User: The target is a semialdehyde dehydrogenase NAD-binding domain-containing protein from Bacillota.

Target sequence: MSKTLNIAVVGATGRVGSTFIEVLQERKFPINNIYFFASAKSAGKKIEFAGKEYEVEELTENSFDRDLDLALFFSRRFHK

Starting antibody Fv, heavy (HC) and light (LC) chains each numbered sequentially: VH: EVQLQESGAELMKPGASVKISCKATGYTSAVNIFEWIKQRPGHSLEWIGEIDIDDGDTYYNEKVKGKVTFTADASSNTAYMQLSSLTSEDSAVYYCARFGINSRYWGQGTTLTVSS VL: DIELTQSPATLSVTPGDSVSLSCRASQSVLFFLHWYQQKSHESPRLLIKYASILVSGIPSRFSGSGSGTDFTLSINSVETEDFGVYFCQQDSGDTITFGGGTKLDIK

Computed backbone of the complex, before any changes:
């Protein structure tokens, strides 16, 4: 059985981050847990992924103090 | 199901300004970004830029710098695009769209005609 | 900006023919390539998302393939309602770009 991954997506409420999240869903990536991070202004928003609803968390220094296999970073284009 | 409703057709004189609206209904997404696209008659689609209506962040195609201004009213889920100093080259259909997870929807288009 | 080059510009066919439309990107867009159909006086209609994923409600005679820089839209057994203009579109990064389009005409 293929290993499922614990994945974090940073910038989850931006356009590029959102399109990548859709790719993960449509390609049925082997995900155990998925976490969505963004700025304080976007925290608390909801994302539906693979039939389940997830709350977007504020990115903090401690966000990666959890069991993660992969973290994907998407910054807002406008501020690069 | 999402619907994007744009404001009606506009006939304008050169040098004027116009504001086009796009209202989203039936849409509940953490990604609240509106795209604007121009299509001149017989031409392909040209991306103008985007606005995140939750925080007001905007990004413009370099080609339209100084021509276009995006604004929004988050409470009514409506985005606006203002075009200034109109010329005949601004005559086109202008689409709003929303892209992202579970979202690839287009408005019906707003026809802008600029004639002397 | 990532340039998308579509070919051919016009393709004339008889209903029942099978066709392939090309879209080439100036740099890799990975899988972030989408195909639209546009008929006169209408908004673009999404056919294929992420290179190869058929959109719900689109006939199965449409298919997409490719990744990176070279993409193909295929229509197996063209029907009369398929005539129109086809655009590719990418959103892999900071900007969104569209191809110049391929017009599919009746021969």
């Amino acid at each position: 059985m293929s290993k499922t991954l614990n994945i974090a997506v940073v910038g989850a409420t931006g356009r590029v981050g959102s399109t990548f999240i859709e790719v993960l869903q449509e390609r049925k990536f082997p995900i155990n847990n998925i976490y969505f991070f963004a700025s304080a202004k976007s925290a608390g928003k909801k994302i539906e992924f693979a039939g389940k609803e997830y709350e977007v968390e504020e990115l903090t220094e401690n966000s990666f103090d959890r069991d993660l296999d992969l973290a994907l970073f998407f910054s807002r284009r406008f501020h690069k | 199901e999402v619907q994007l409703q744009e404001s009606g057709a506009e006939l304008m004189k050169p040098g004027a300004s116009v504001k086009i609206s796009c209202k989203a209904t039936g849409y509940t997404s953490a990604v609240n970004i509106f795209e604007w696209i121009k299509q001149r008659p017989g031409h392909s689609l040209e991306w103008i830029g985007e606005i995140d209506i939750d925080d007001g962040d905007t990004y413009y195609n370099e080609k339209v710098k100084g021509k276009v201004t995006f604004t929004a009213d988050a409470s009514s889920n409506t985005a606006y695009m203002q075009l200034s100093s109109l010329t005949s080259e601004d005559s086109a259909v202008y689409y709003c769209a929303r892209f992202g997870i579970n979202s690839r929807y287009w408005g019906q288009g707003t026809t802008l005609t600029v004639s002397s | 900006d990532i340039e998308l080059t579509q070919s051919p510009a016009t393709l004339s066919v008889t209903p029942g023919d099978s066709v392939s439309l090309s879209c080439r990107a100036s740099q890799s867009v990975l899988f972030f390539l989408h195909w639209y159909q546009q008929k006169s006086h209408e908004s673009p209609r999404l056919l294929i998302k992420y290179a190869s994923i058929l959109v719900s409600g689109i006939p199965s005679r449409f298919s997409g393939s490719g990744s990176g820089t070279d993409f193909t839209l295929s229509i197996n057994s063209v029907e009369t309602e398929d005539f129109g203009v086809y655009f590719c579109q990418q959103d892999s990064g900071d900007t969104i770009t569209f191809g110049g389009g391929t017009k599919l005409d009746i021969k």

Reply: Every structure and binding outcome here is predicted rather than measured.

User: HC E50 forms salt bridges with target R15 and R77; LC Y50 packs against target T19, E22 and V23, hydrogen-bonding to T19 and E22. Does HC E50L + LC Y50F attach better?

Reply: No, it is predicted to attach about as before. HC L50 packs against target R15 and F78, and LC F50 keeps the ring's packing. New salt bridges from HC D57 and R104 may offset the lost polar contacts.

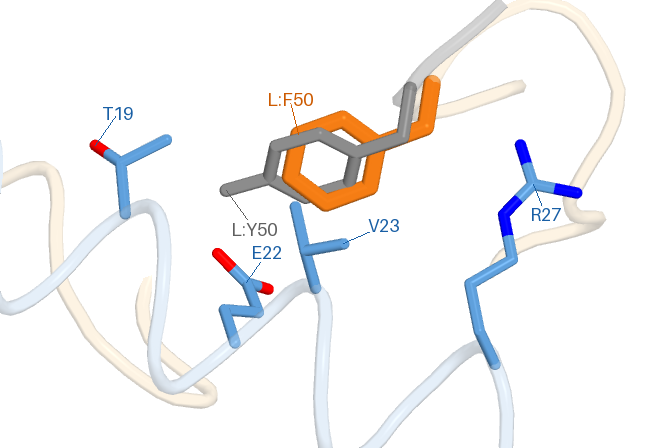
LC Y50F beside target T19, E22, V23 and R27, with the old side chain gray, the new orange and the target blue. Each close-up shows one of several predicted models, with close polar atoms joined by dashes; only those that persist from model to model count as bonds in the text.

User: HC D55 pairs with target R76. Is HC D55S stronger or weaker than the baseline?

Reply: Neither, it is modelled about on par. The serine only grazes target K41, but LC D94 takes up a salt bridge with R76, probably compensating.

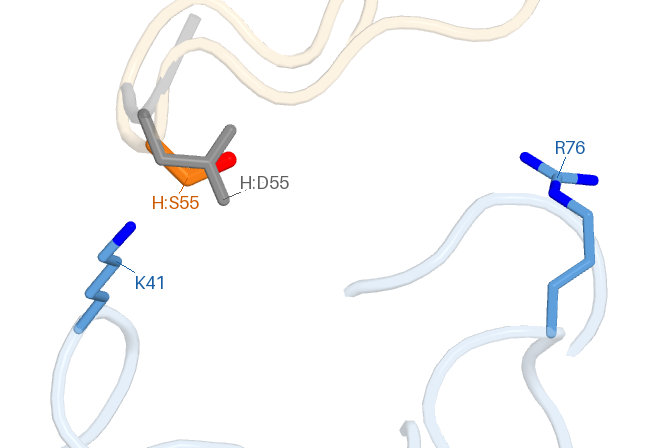
HC D55S with target K41 and R76.

User: HC Y59 rests against target R77, and HC R104 brushes target T19 and E22. How does binding shift with HC Y59Q + R104H?

Reply: Sharply downward, by prediction. No reliable pose emerges, so contacts cannot explain the drop.

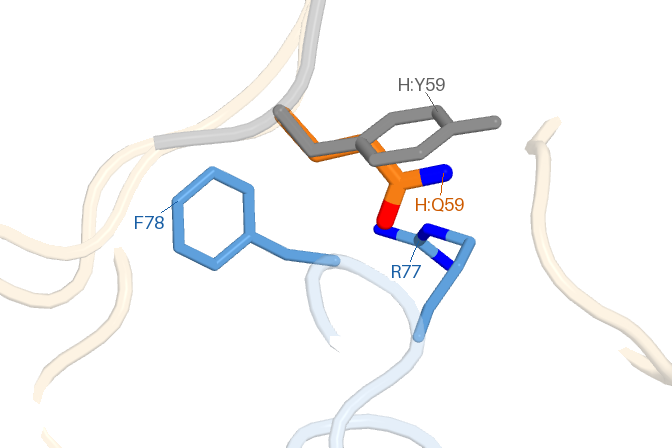
HC Y59Q overlaid on the baseline pose, with target R77 and F78.

User: With HC Y59 on target R77 and LC Y50 on target T19, E22 and V23, would I regret ordering HC Y59F + LC Y50W?

Reply: Probably; predicted binding gets far worse, with no trustworthy pose. Tryptophan may be too bulky against that helix, though neither mutation is isolated.

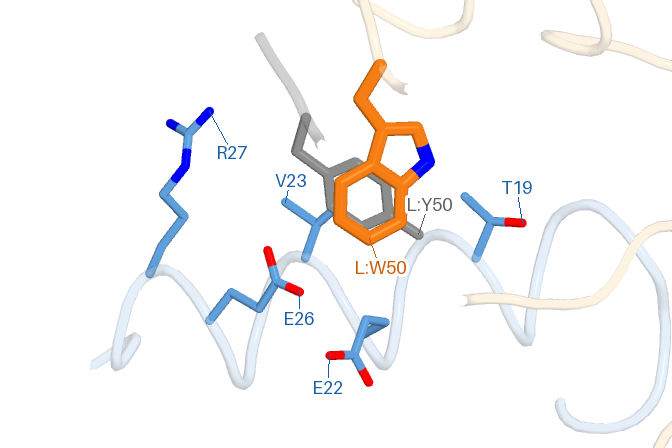
LC Y50W with target T19, E22, V23 and R27.

User: HC Y59 and LC D94 both touch target R77, and the latter has a backbone hydrogen bond with target R15. Does HC Y59D + LC D94N attach better?

Reply: No, about the same in the model. The R77 packing goes, but the backbone bond survives. Apparently neither the ring nor LC D94's charge is essential in this pairing.

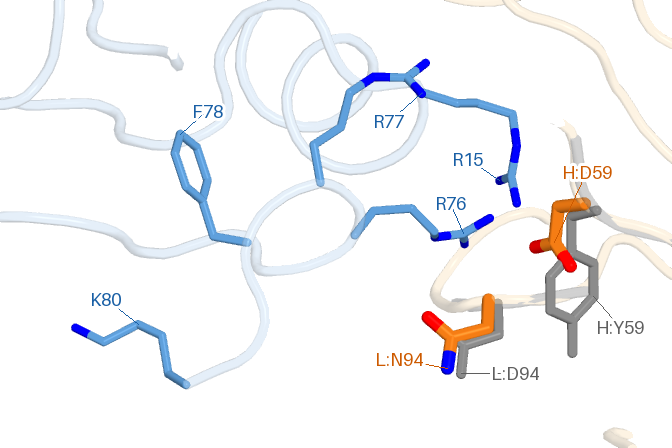
HC Y59D + LC D94N with target R15, R76 and R77.

User: HC S103 has no lasting target contact, while LC F31 lies against target R27. Is HC S103D + LC F31I stronger or weaker?

Reply: Neither, predicted binding is comparable. HC D103 stays clear of the target, and LC I31 packs against target V23 instead, suggesting another hydrophobic side chain can serve there.

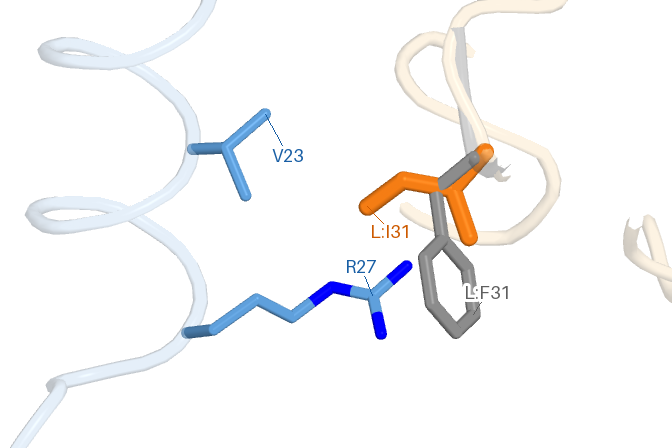
LC F31I with target V23 and R27.

User: HC G100 skims target S18, T19 and E22; HC I101 packs against target I21 and E22, with a backbone bond to S18. How does HC G100K + I101H shift binding?

Reply: The prediction shifts downward. HC K100 hardly reaches target E22, and HC H101 makes a backbone bond to E22 but loses the packing. Giving up hydrophobic contact plausibly contributes.

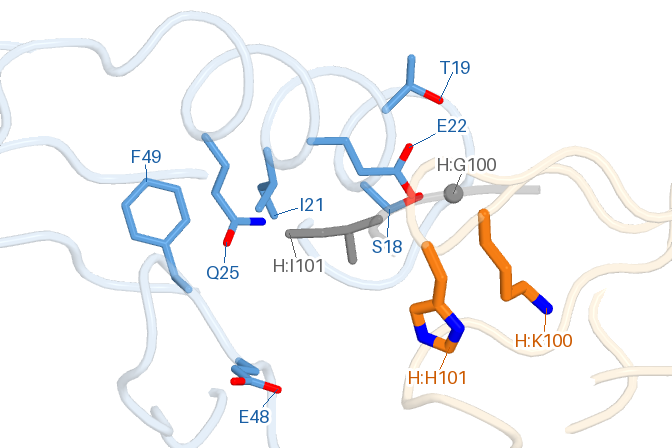
HC G100K + I101H with target S18, I21 and E22.

User: HC N102 hydrogen-bonds to target E22 and Q25, and LC D94 contacts target R15 and R77. Is HC N102D + LC D94E an order I'd regret?

Reply: Likely so; computed binding is much worse, and the pose is unresolved. An acid near target E22 could be repelled, but that is conjecture.

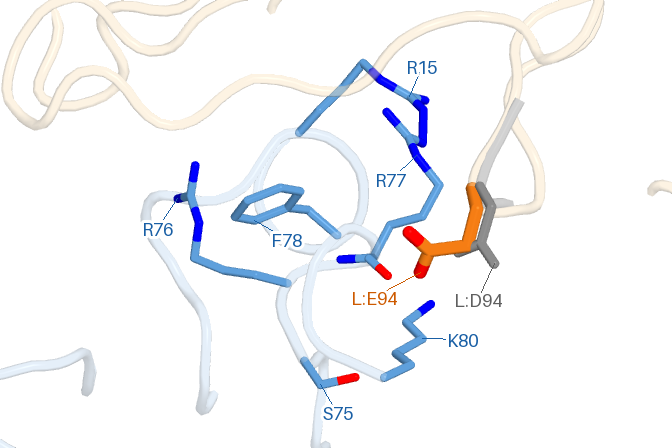
LC D94E overlaid on the baseline pose, with target R15, R76 and R77.

User: LC Y50 covers target T19, E22 and V23, hydrogen-bonding to T19 and E22. Does LC Y50I alone attach better?

Reply: Yes, it is predicted to attach better and becomes the baseline. Isoleucine packs against target E22, V23 and E26, keeping a backbone bond with R27. HC R104 now bonds to target T19 and E22, so the smaller side chain may make room for its neighbours.

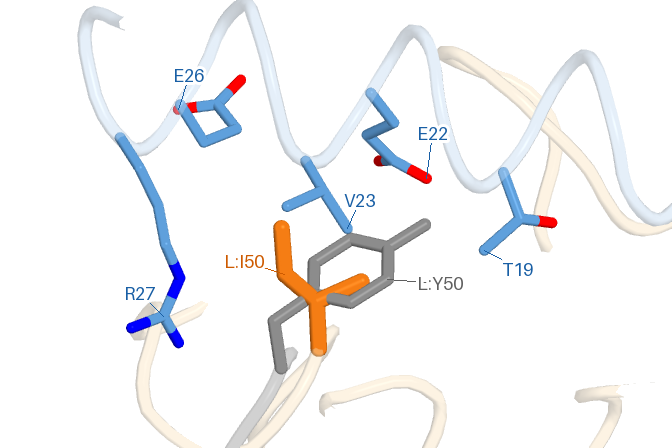
LC Y50I with target T19, E22, V23 and E26.

User: LC I50 sits on target E22, V23 and E26; LC G93 has a backbone bond with target R15. Is LC I50L + G93R stronger or weaker?

Reply: Neither, it is modelled level with the baseline. Both positions keep their contacts, probably because leucine resembles isoleucine and the R15 bond needs only backbone.

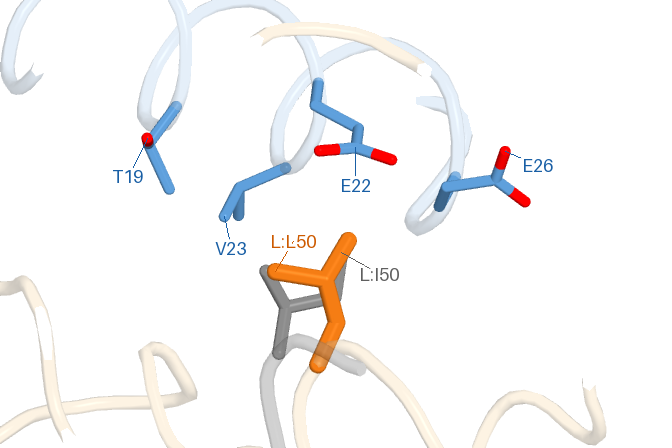
LC I50L with target T19, E22, V23 and E26.

User: HC E50 now forms salt bridges with target R15 and R76. Which way does HC E50I shift binding, if at all?

Reply: Downward, in the prediction. Isoleucine packs against target R15 and F78 but cannot balance the arginines' charge. That likely matters, although leucine was tolerated in the earlier pair, where other salt bridges appeared.

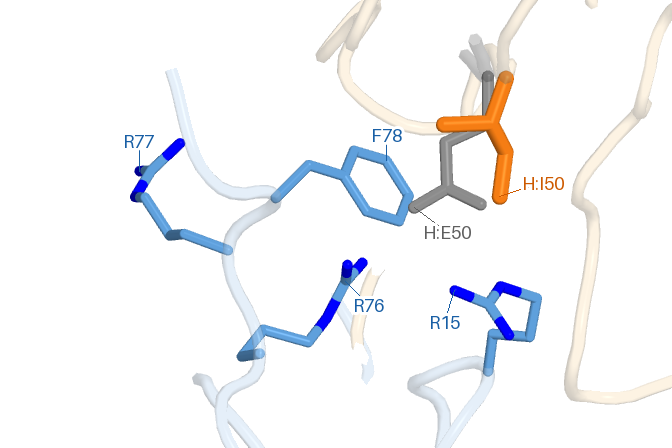
HC E50I with target R15, R76 and F78.

User: HC D55 now leans on target K41, and LC D91 has a backbone bond with target R15. Would I regret HC D55E + LC D91S?

Reply: No, predicted binding improves, and both mutations join the baseline. HC E55 hydrogen-bonds to target S39 and S42 and, through backbone, K41; LC S91 sits lightly by target R15, V16 and T19. Glutamate's extra reach may help, but the credit cannot be divided.

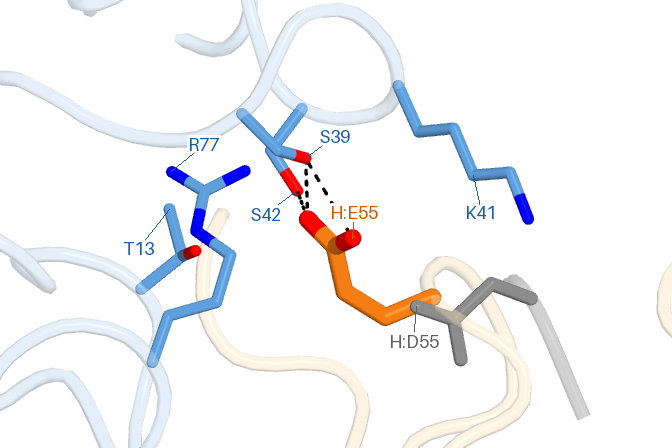
HC D55E with target S39, K41 and S42.

User: HC N102 bonds to target E22 and Q25, and HC R104 pairs with that E22. Does HC N102Y + R104Y attach better?

Reply: Yes, the model has it attaching better, making it the baseline. HC Y102 keeps those bonds, packs against both residues and bonds to target E48's backbone. HC Y104 hydrogen-bonds to target E22. Together, the added surface and bonding seem to outweigh the lost salt bridge.

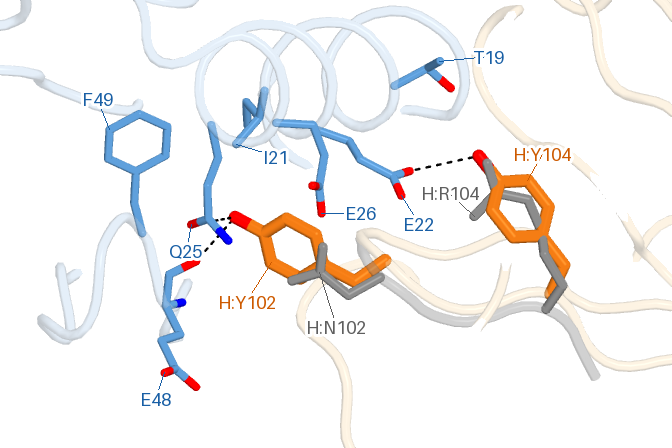
HC N102Y + R104Y with target E22, Q25 and E48.

User: LC I53 touches target E26. Is LC I53T stronger or weaker?

Reply: Neither, it is predicted to be on par. Threonine, similarly branched, keeps that contact.

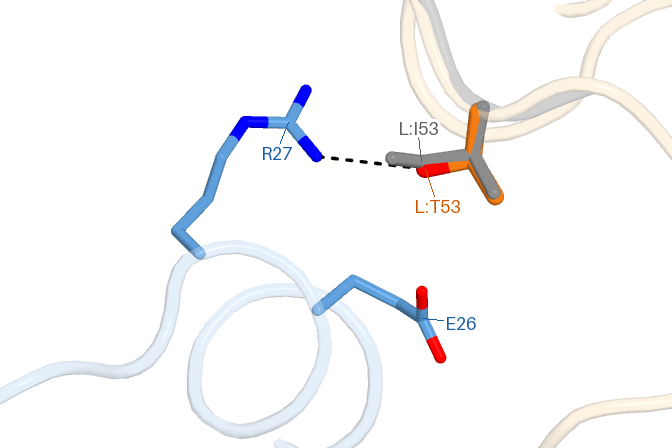
LC I53T with target E26 and R27.

User: LC F31 packs against target V23 and R27, and LC I50 against target E22, V23 and E26. How does LC F31R + I50Y shift binding?

Reply: Computed binding shifts downward. LC R31 loses the packing and puts positive charge near target R27, while LC Y50 undoes an earlier gain. Both plausibly contribute.

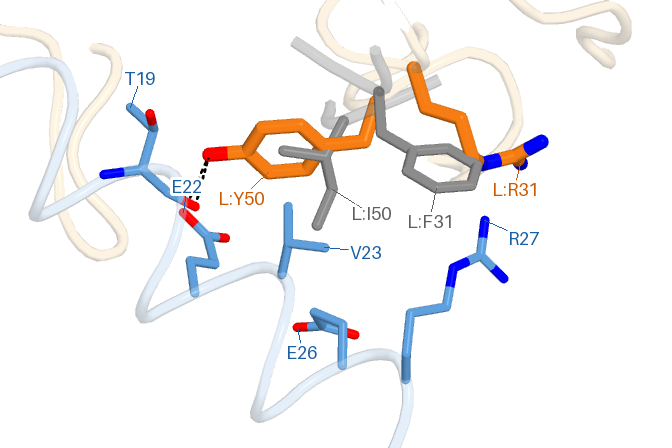
LC F31R + I50Y with target E22, V23 and R27.

User: LC I53 meets target E26, and LC T95 just brushes target R15. Would I regret LC I53T + T95Q?

Reply: Not really; predicted binding is essentially unchanged. So are the contacts, suggesting both positions are peripheral.

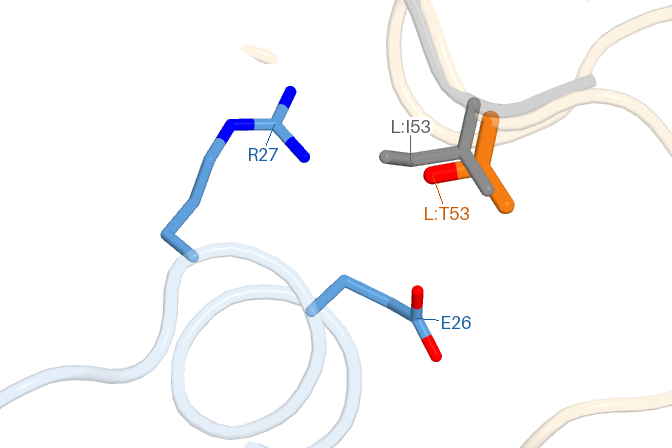
LC I53T with target E26 and R27.

User: HC I101 packs against target S18, I21 and I47, and LC F32 against target V16, T19, F20 and V23. Does HC I101E + LC F32H attach better?

Reply: No, it is expected to attach less well. HC E101 makes only glancing contact, and LC H32 loses target V16. Polar side chains probably suit these hydrophobic patches poorly.

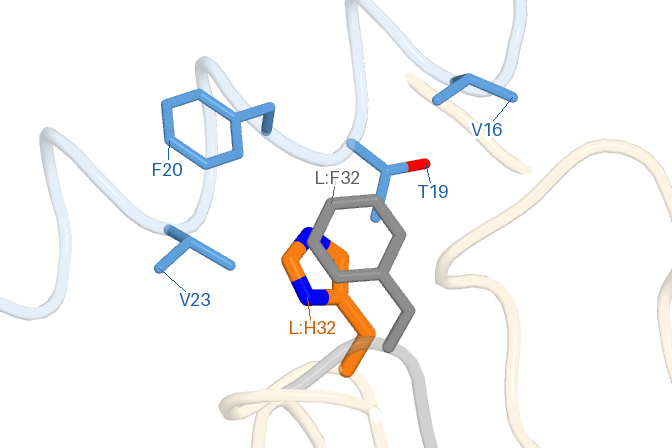
LC F32H with target V16, T19, F20 and V23.

User: HC D54 forms a salt bridge with target K45, and LC F32 spans target V16, T19, F20 and V23. Is HC D54Y + LC F32L stronger or weaker?

Reply: Weaker, by prediction. HC Y54 touches K45 without the charge pairing, and LC L32 retains only target T19. Either loss could be responsible.

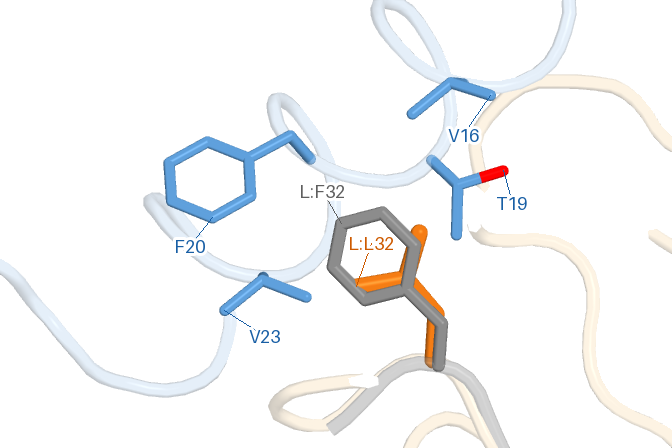
LC F32L with target V16, T19, F20 and V23.

User: Which design is best overall, and what does this target want?

Reply: The best carries HC D55E + N102Y + R104Y and LC Y50I + D91S. It is predicted to bind far better than the start, with moderate confidence in its interface.

Final sequence: VH: EVQLQESGAELMKPGASVKISCKATGYTSAVNIFEWIKQRPGHSLEWIGEIDIDEGDTYYNEKVKGKVTFTADASSNTAYMQLSSLTSEDSAVYYCARFGIYSYYWGQGTTLTVSS VL: DIELTQSPATLSVTPGDSVSLSCRASQSVLFFLHWYQQKSHESPRLLIKIASILVSGIPSRFSGSGSGTDFTLSINSVETEDFGVYFCQQSSGDTITFGGGTKLDIK

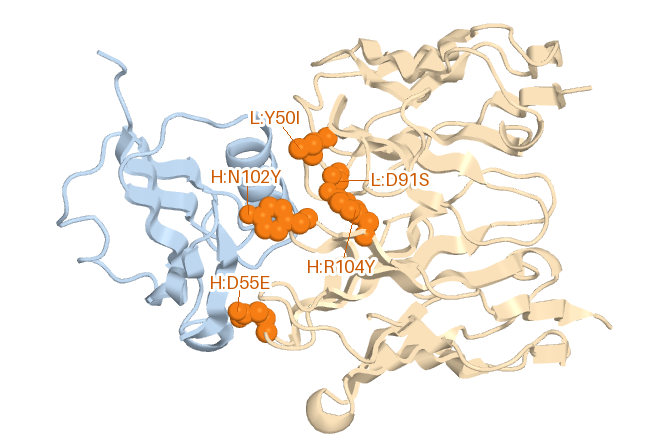
The final complex, target pale blue and binder pale orange, with mutated side chains as orange spheres.

The predictions favor acids facing the target's basic residues: HC E35 and E50 at R15, HC E50 and D57 at R76 and R77, and HC D54 at K45. HC E55 reaches target S39 and S42, and LC positions 91, 93 and 94 hold target R15 through backbone bonds.

Along the target helix from V16 to R27, they favor hydrophobic packing: isoleucine or leucine at LC 50, phenylalanine at LC 32, isoleucine at HC 101, and phenylalanine or isoleucine at LC 31. Tyrosines at HC 102 and 104 add hydrogen bonds around target E22 and Q25.

They argue against isoleucine at HC 50 and tyrosine at LC 50. On evidence from paired mutations only, they also disfavor tryptophan at LC 50, positive charge beside target R27, polar or acidic replacements at HC 101, an acid at HC 102, and smaller side chains at LC 32.